# Side-chain substitutions in a phosphatase minibinder

The target is the catalytic domain of a dual specificity phosphatase from Blastopirellula.

Target sequence: MTGETKPDPPPARRMRRPLSRSFAAVAFYPSLLFNWSMIHIFRRWRWWDRIDEHVLIGALPTDKIVEEIIAAGVTAVVNTCQEFAGPVGTYSKSGVEQLHLPTIDFVPPSLEDVRRGVEFIDQQVAAGKQVYIHCKAGRARSATIVICWLIKAKDMTPTEAQLFLKSKRRQILKSVYRRPVVEQFYQWWLNEKKRLAESADQAAPAESESPEQPDSSE

Starting minibinder sequence: QEELFDMLEDLFDDFEEAAEQLYDQLFNPDNNFEDEPDALGVPNGMDTLPQYASRMASLMMRLYMRQNGLDPEYDDDFDAFFDDFFDDDQ

Predicted structure:
Amino acid sequence: MTGETKPDPPPARRMRRPLSRSFAAVAFYPSLLFNWSMIHIFRRWRWWDRIDEHVLIGALPTDKIVEEIIAAGVTAVVNTCQEFAGPVGTYSKSGVEQLHLPTIDFVPPSLEDVRRGVEFIDQQVAAGKQVYIHCKAGRARSATIVICWLIKAKDMTPTEAQLFLKSKRRQILKSVYRRPVVEQFYQWWLNEKKRLAESADQAAPAESESPEQPDSSE
Amino acid sequence: QEELFDMLEDLFDDFEEAAEQLYDQLFNPDNNFEDEPDALGVPNGMDTLPQYASRMASLMMRLYMRQNGLDPEYDDDFDAFFDDFFDDDQ
Repeated sequence: MTGETKPDPPPARRMRRPLSRSFAAVAFYPSLLFNWSMIHIFRRWRWWDRIDEHVLIGALPTDKIVEEIIAAGVTAVVNTCQEFAGPVGTYSKSGVEQLHLPTIDFVPPSLEDVRRGVEFIDQQVAAGKQVYIHCKAGRARSATIVICWLIKAKDMTPTEAQLFLKSKRRQILKSVYRRPVVEQFYQWWLNEKKRLAESADQAAPAESESPEQPDSSE
Repeated sequence: QEELFDMLEDLFDDFEEAAEQLYDQLFNPDNNFEDEPDALGVPNGMDTLPQYASRMASLMMRLYMRQNGLDPEYDDDFDAFFDDFFDDDQ
């Protein structure tokens, strides 16, 4: 498995460094402080949550959190952070496989990366392995991937997947299921199911039915 | 109080959505660079986030005081305590 970061989407030509510092002051750091407070002061949120037998979702794993998820049985990680490459040395020594899908904070993952993430999770689950999907706070970027996985693997609508994930992890951002990438993934999956059903119908025909006879005798 | 936590969490979600919109306004490469984007004159986006953060901080302070044994009194007691803490410069 080679987790390669391919897309260099928008060029940095328009990054406007003074605005980036202002944005960090009014958005990034307050968000970080409030996440930290909800976990450590109010203890309403957990760093990570298990959503089923195989899948965990959470925030950026510190050394302690890496130990916790390995002890919980995790052997695979989906890292959606552009700002954090992950403790790749520790993962390699512990036999943990990482898929790195770098996504800028406050920006949804691309459809391509969502599909790569969902496929990786499916492969780990099919192998009987446990996987940890994370971003910085475990609220949005990672939730996008997990919601799309639930859509495909559990045959849920976006709304059902949102409600299910929120029932397991309280801090999931309320609007993730409405992101365009989630709707695009859902429509792709609906079309794929239709194609698979049509292939199965063609593969099951001991019946020799004649397609030229739909009975419009009504 | 469970309702106050629900309000805080909803407000934090609104903060995050506003931050995503501001990021898109400031850094989307599709912004027309002939139009000075609302980068420096993004008073709505730049003002909106601090206003959300201020309301979040107020709710967090109220929740923190209740969690640490403040009497579950009405907002008046909290407001009086808060005013003493900040505005009475003696």

All structures and binding effects described here are computational predictions, not measurements.

## 1. Positions 8 and 53

Changing the binder's Leu8 to Tyr and Ala53 to Leu is predicted to impair binding relative to the parent sequence, initially the starting minibinder. Leu8, in helix 1, only grazes target Met38, whereas Tyr8 lies against Phe34 and Met38 and hydrogen-bonds to Ser37. Leu53, in helix 2, newly reaches target Pro30 and Phe34.

However, binder Glu9 loses its salt bridge to target Arg44, and binder Phe15 leaves target Pro30. The added bulk may displace useful interactions. Neither substitution is kept.

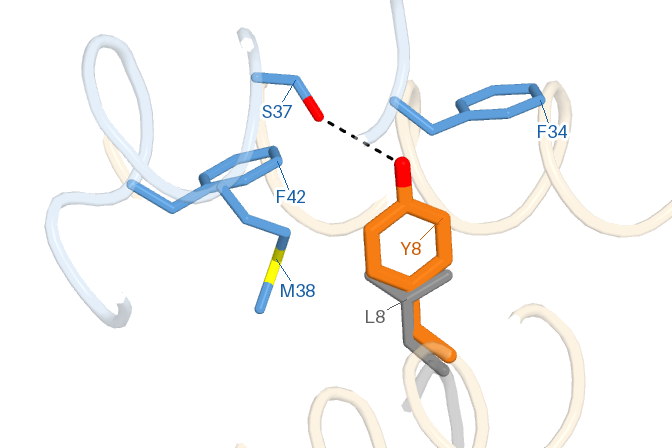
Leu8 to Tyr near target Phe34, Ser37 and Met38, with the old side chain in gray, the new one in orange and target residues in blue. Each close-up shows one of several predicted models, with close polar atoms joined by dashes; only those that persist from model to model count as bonds in the text.

## 2. Positions 2 and 67

With Glu2 to Asp and Gln67 to Val, the design is predicted to bind worse. The shorter acid in helix 1 retains the salt bridge to target Arg44. In helix 2, Gln67 brushes target Ile41 and Phe42, while valine makes no lasting contact. These small differences do not clearly explain the result, and the parent sequence stays.

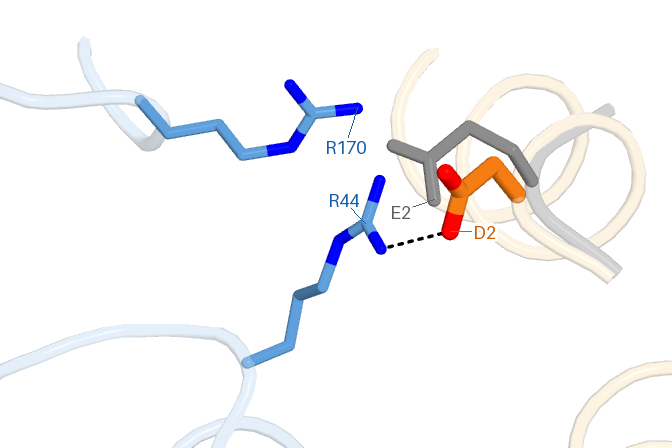
Glu2 to Asp, with target Arg44 and Arg170.

## 3. Positions 9 and 67

Combining Glu9 to Phe with Gln67 to Val is predicted to destabilize the complex severely, and no reliable bound structure emerges. In the parent sequence, Glu9 bridges target Arg44 and Arg170, hydrogen-bonds to Trp45 and rests against Met38. Phenylalanine can supply neither the charge nor the hydrogen bond. Since Val67 also appears in the milder setback of design 2, Phe9 is the likelier cause. Both are discarded.

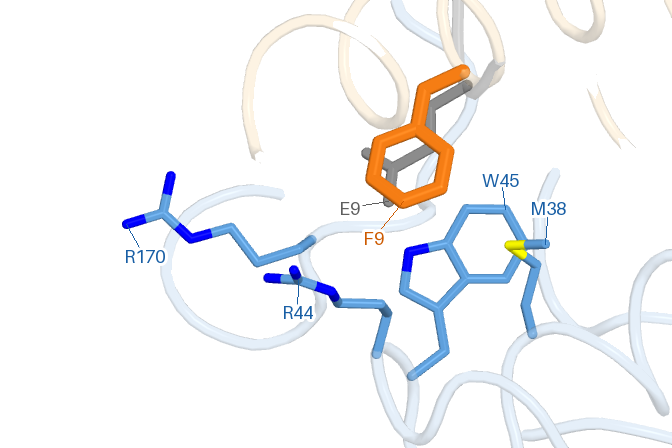
Glu9 to Phe, with target Met38, Arg44, Trp45 and Arg170.

## 4. Positions 5 and 56

Phe5 to Glu together with Met56 to Ala is expected to hurt greatly, leaving the binder's placement uncertain. Phe5, in helix 1, normally lies against target Phe42 and Arg44, and Met56, in helix 2, covers target Phe34. Both substitutions remove nonpolar surface beside an aromatic ring, which plausibly explains the loss, though their shares cannot be separated. The parent sequence is retained.

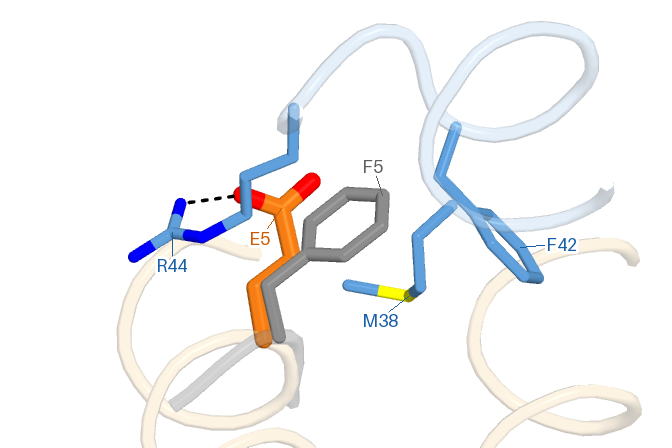
Phe5 to Glu, with target Met38, Phe42 and Arg44.

## 5. Positions 46 and 50

Met46 to Phe and Pro50 to Ile, both in helix 2, are together predicted to improve binding. Met46 touches target Ser22 and Val26, and the phenylalanine extends that contact to Leu19 and Phe23, although binder Phe27 gives up Leu19. Ile50 meets target Val26, as the proline does.

The ring may cover this greasy surface more fully, and replacing proline restores a backbone NH that could steady the helix. Either could contribute, and this design becomes the parent sequence.

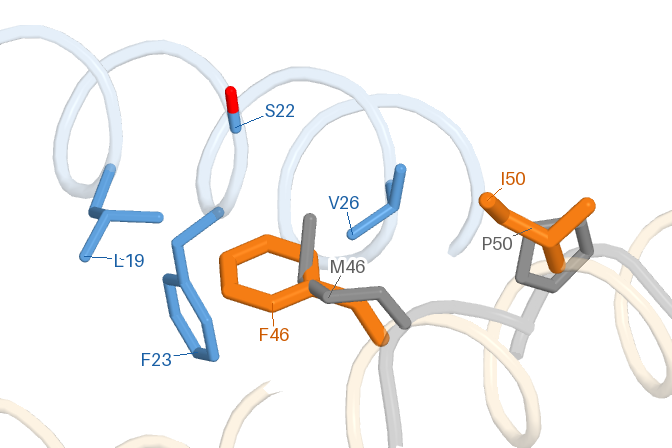
Met46 to Phe and Pro50 to Ile, with target Leu19, Ser22, Phe23 and Val26.

## 6. Positions 12 and 49

The pairing of Phe12 to Ile and Leu49 to Lys is predicted to diminish binding sharply, and yields no trustworthy model of the complex. Phe12, in helix 1, sits among target Ser31, Phe34, Asn35, Trp45 and Arg139, where a β-branched isoleucine might fit awkwardly. Lys49 introduces a charge where leucine meets the nonpolar target Val26. Either could be responsible, and neither is carried forward.

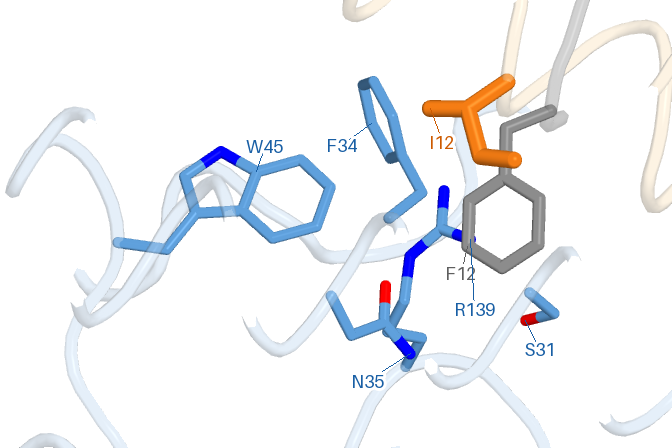
Phe12 to Ile, with target Ser31, Phe34, Asn35, Trp45 and Arg139.

## 7. Positions 6 and 26

Asp6 to Glu with Leu26 to Ile leaves predicted binding about the same. Asp6 forms a salt bridge with target Arg170, while the longer glutamate merely skims Arg44. Ile26, late in helix 1, keeps the backbone hydrogen bond to target Arg16 and the contact with Leu19, but loses Phe23. The lost interactions appear dispensable here, and the parent sequence is unchanged.

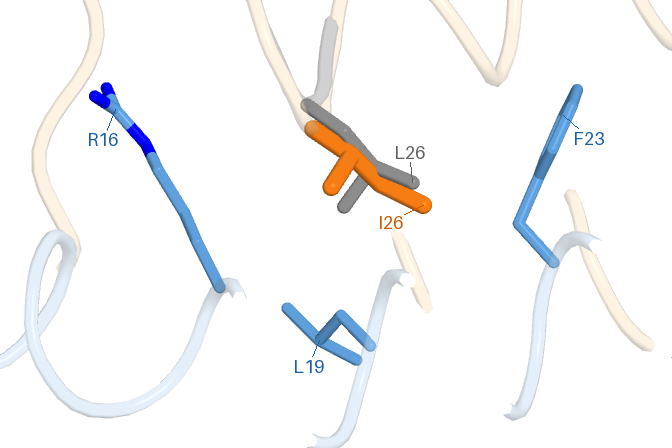
Leu26 to Ile, with target Arg16, Leu19 and Phe23.

## 8. Positions 9 and 19

Substituting Glu9 to Ser and Ala19 to Gly is predicted to destabilize the complex. Serine gives up the salt bridge to target Arg170 and the hydrogen bond to Trp45, and binder Asp6 also loses Arg170. Gly19 lacks the methyl group that rests against target Phe23 and Phe106, and may loosen helix 1.

Designs 3 and 8 both suggest a need for an acid at position 9, though neither isolates it. The pair is dropped.

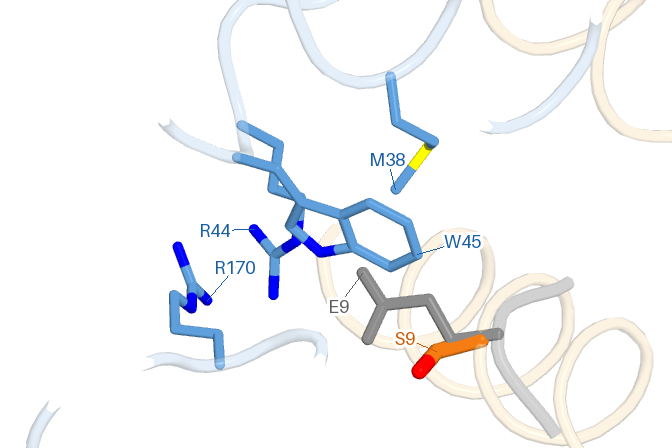
Glu9 to Ser, with target Met38, Arg44, Trp45 and Arg170.

## 9. Positions 12 and 33

Phe12 to Gly alongside Phe33 to Leu is predicted to boost binding. Glycine abandons the ring's broad contacts and only faintly touches target Phe34 and Arg139. In the binder's loop, Leu33 keeps target Leu19 but lets go of Ala12. A new salt bridge joins binder Asp10 to target Lys174.

Removing bulk may let helix 1 settle more favorably, although the contacts do not establish this and Leu33 could be responsible. The Phe12 ring is evidently not essential, so its absence alone is unlikely to explain design 6. Both substitutions enter the parent sequence.

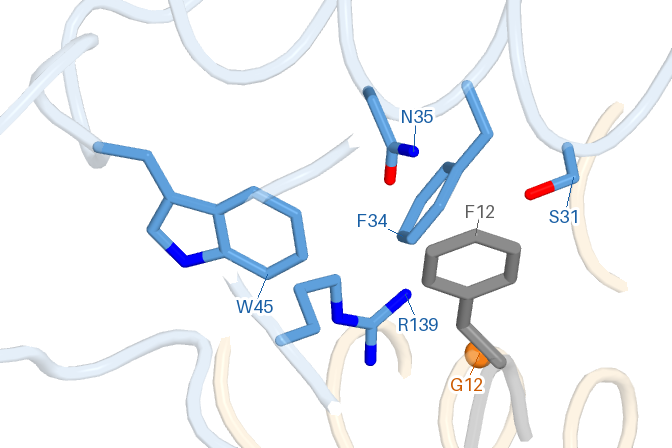
Phe12 to Gly, with target Ser31, Phe34, Asn35, Trp45 and Arg139.

## 10. Positions 5 and 52

A design carrying Phe5 to Tyr and Tyr52 to Leu is predicted to bind about as well as the parent sequence. Tyr5 preserves the ring's contacts with target Phe42 and Arg44, and position 52, in helix 2, stays clear of the target with either residue. Binder Glu2 loses a salt bridge to target Arg170 without evident net cost. Neither substitution is adopted.

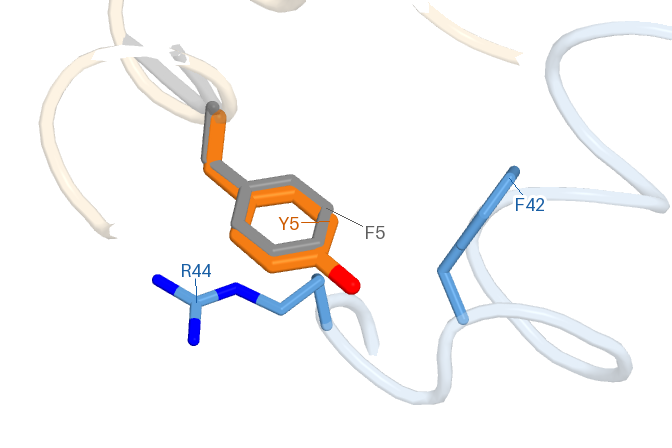
Phe5 to Tyr, with target Phe42 and Arg44.

## 11. Positions 29 and 63

Pro29 to Asn plus Leu63 to Tyr is expected to hurt. Loop position 29 has no persistent target contact before or after. Tyr63, in helix 2, stays against target Phe42 and adds a hydrogen bond to Arg44.

Meanwhile, binder Phe5 shifts off target Phe42, and Glu9 loses both Met38 and its salt bridge to Arg44. As in design 1, a larger residue may disturb its neighbors, though a looser loop could also matter. The parent sequence stands.

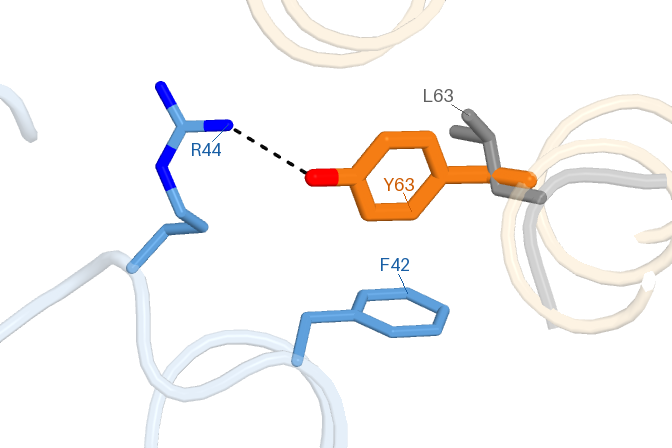
Leu63 to Tyr, with target Phe42 and Arg44.

## 12. Positions 5 and 26

Together, Phe5 to Tyr and Leu26 to Ile are expected neither to help nor to hurt appreciably. Tyrosine again meets target Phe42 and Arg44. Ile26 holds target Leu19, loses Phe23 and gains a backbone hydrogen bond to Arg16, which binder Asn28 and Leu33 now also contact. These exchanges may simply balance, and the substitutions are not kept.

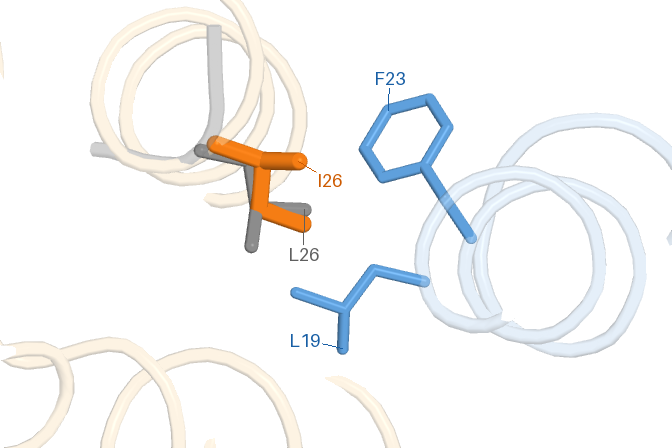
Leu26 to Ile, with target Leu19 and Phe23.

## 13. Positions 15 and 26

Predicted binding changes little with Phe15 to His and Leu26 to Ile. Phe15, in helix 1, spans target Ala27, Pro30 and Ser31. The smaller, more polar histidine keeps Ala27 and hydrogen-bonds to the backbone of target Val26, perhaps offsetting the lost surface. Ile26 behaves as in design 12, and binder Glu16 loses its salt bridge to target Arg139. The parent sequence remains in place.

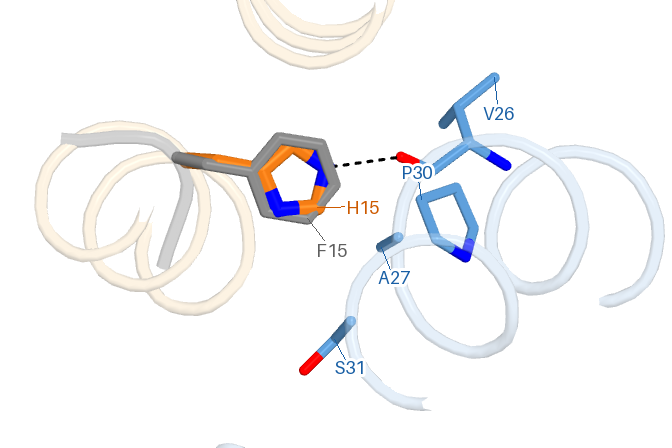
Phe15 to His, with target Val26, Ala27, Pro30 and Ser31.

## 14. Positions 26 and 85

Leu26 to Ile with Phe85 to Leu is predicted to leave the complex about equally stable. Ile26 again trades target Phe23 for a backbone hydrogen bond to Arg16. Position 85, in helix 3, does not engage the target with either side chain, which fits the neutral result. Neither substitution is retained.

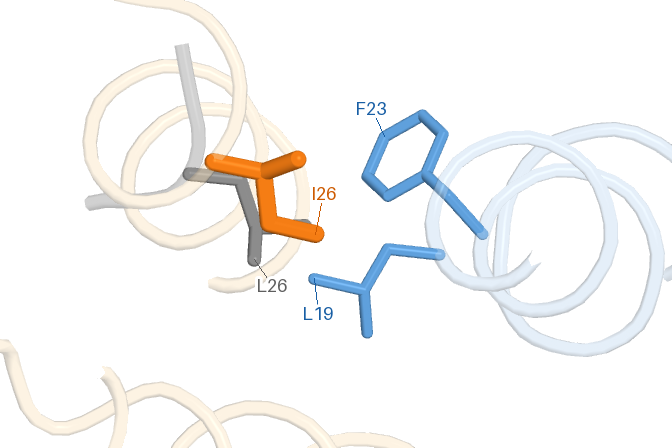
Leu26 to Ile, with target Leu19 and Phe23.

## 15. Positions 26 and 86

Making Leu26 to Ile and Phe86 to Ala has no clear predicted effect on binding. Here isoleucine touches both target Leu19 and Phe23, just as leucine does, and position 86 in helix 3 remains off the interface. The repeated neutral results suggest that either aliphatic residue suits position 26. The parent sequence carries on.

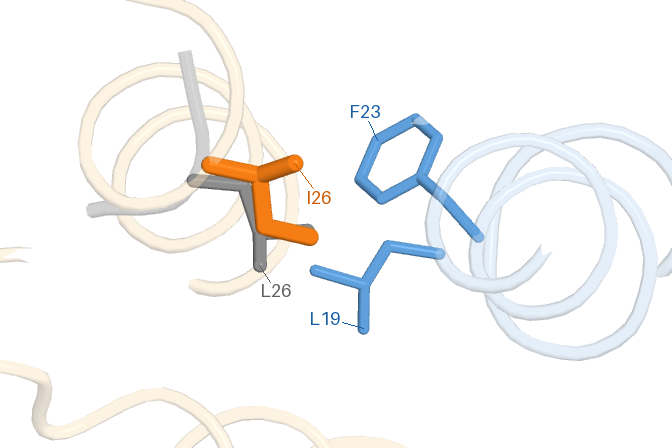
Leu26 to Ile beside target Leu19 and Phe23.

## 16. Positions 16 and 74

With Glu16 to Tyr and Tyr74 to Phe, the design is predicted to bind much as before. Glu16, in helix 1, hydrogen-bonds to target Ser31 and forms a salt bridge with Arg139. Tyrosine instead hydrogen-bonds to target Asp105 and lies against Phe106 and Ala140, keeping Leu173, while binder Tyr23 loses Phe106. Loop position 74 stays away from the target. One set of interactions apparently replaces another, and the pair is not adopted.

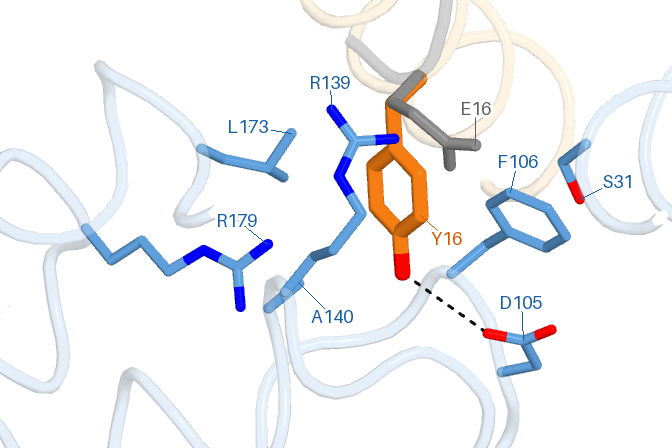
Glu16 to Tyr, with target Ser31, Asp105, Phe106, Arg139, Ala140 and Leu173.

## What the predictions favor

The best design is design 9, which carries Phe12 to Gly, Phe33 to Leu, Met46 to Phe and Pro50 to Ile. It has a confidently modelled interface and is predicted to bind far better than the starting minibinder.

Final sequence: QEELFDMLEDLGDDFEEAAEQLYDQLFNPDNNLEDEPDALGVPNGFDTLIQYASRMASLMMRLYMRQNGLDPEYDDDFDAFFDDFFDDDQ

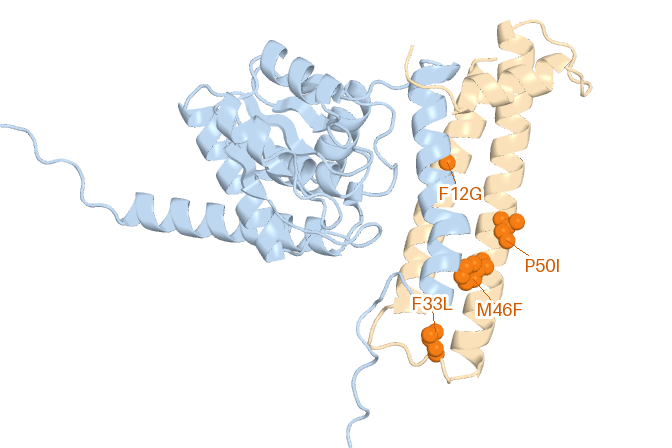
The final complex, with the target in pale blue, the binder in pale orange and side chains that differ from the start as orange spheres.

The predictions favor an acidic helix 1 facing the target's basic loops. Binder Glu9, between target Arg44, Trp45 and Arg170, looks especially worth preserving. Binder Asp10, Asp13 and Asp14 engage target Lys174 and Arg139, and binder Glu20 pairs with target Arg179. Positions 6 and 16 appear more forgiving.

Nonpolar side chains suit the rest of the site. Binder position 5 accepts Phe or Tyr against target Phe42, while binder Met56, Met60, Leu63 and Tyr64 cover target Phe34, Ile41 and Phe42. Binder Ala19 and Tyr23 meet target Phe106. Leu or Ile at binder position 26, along with Leu33, Phe46 and Leu49, serves the patch formed by target Leu19, Phe23 and Val26. Glycine at binder position 12 is favored in combination with Leu33, as is Ile50 with Phe46.

Because substitutions come in pairs, the cautions are inferences. The predictions argue against removing the acid at binder position 9, placing charges at 5 or 49, putting isoleucine at 12, trimming 19 or 56, and adding bulk at 8, 53 or 63. A new contact seems of little value when it displaces the interactions around target Arg44.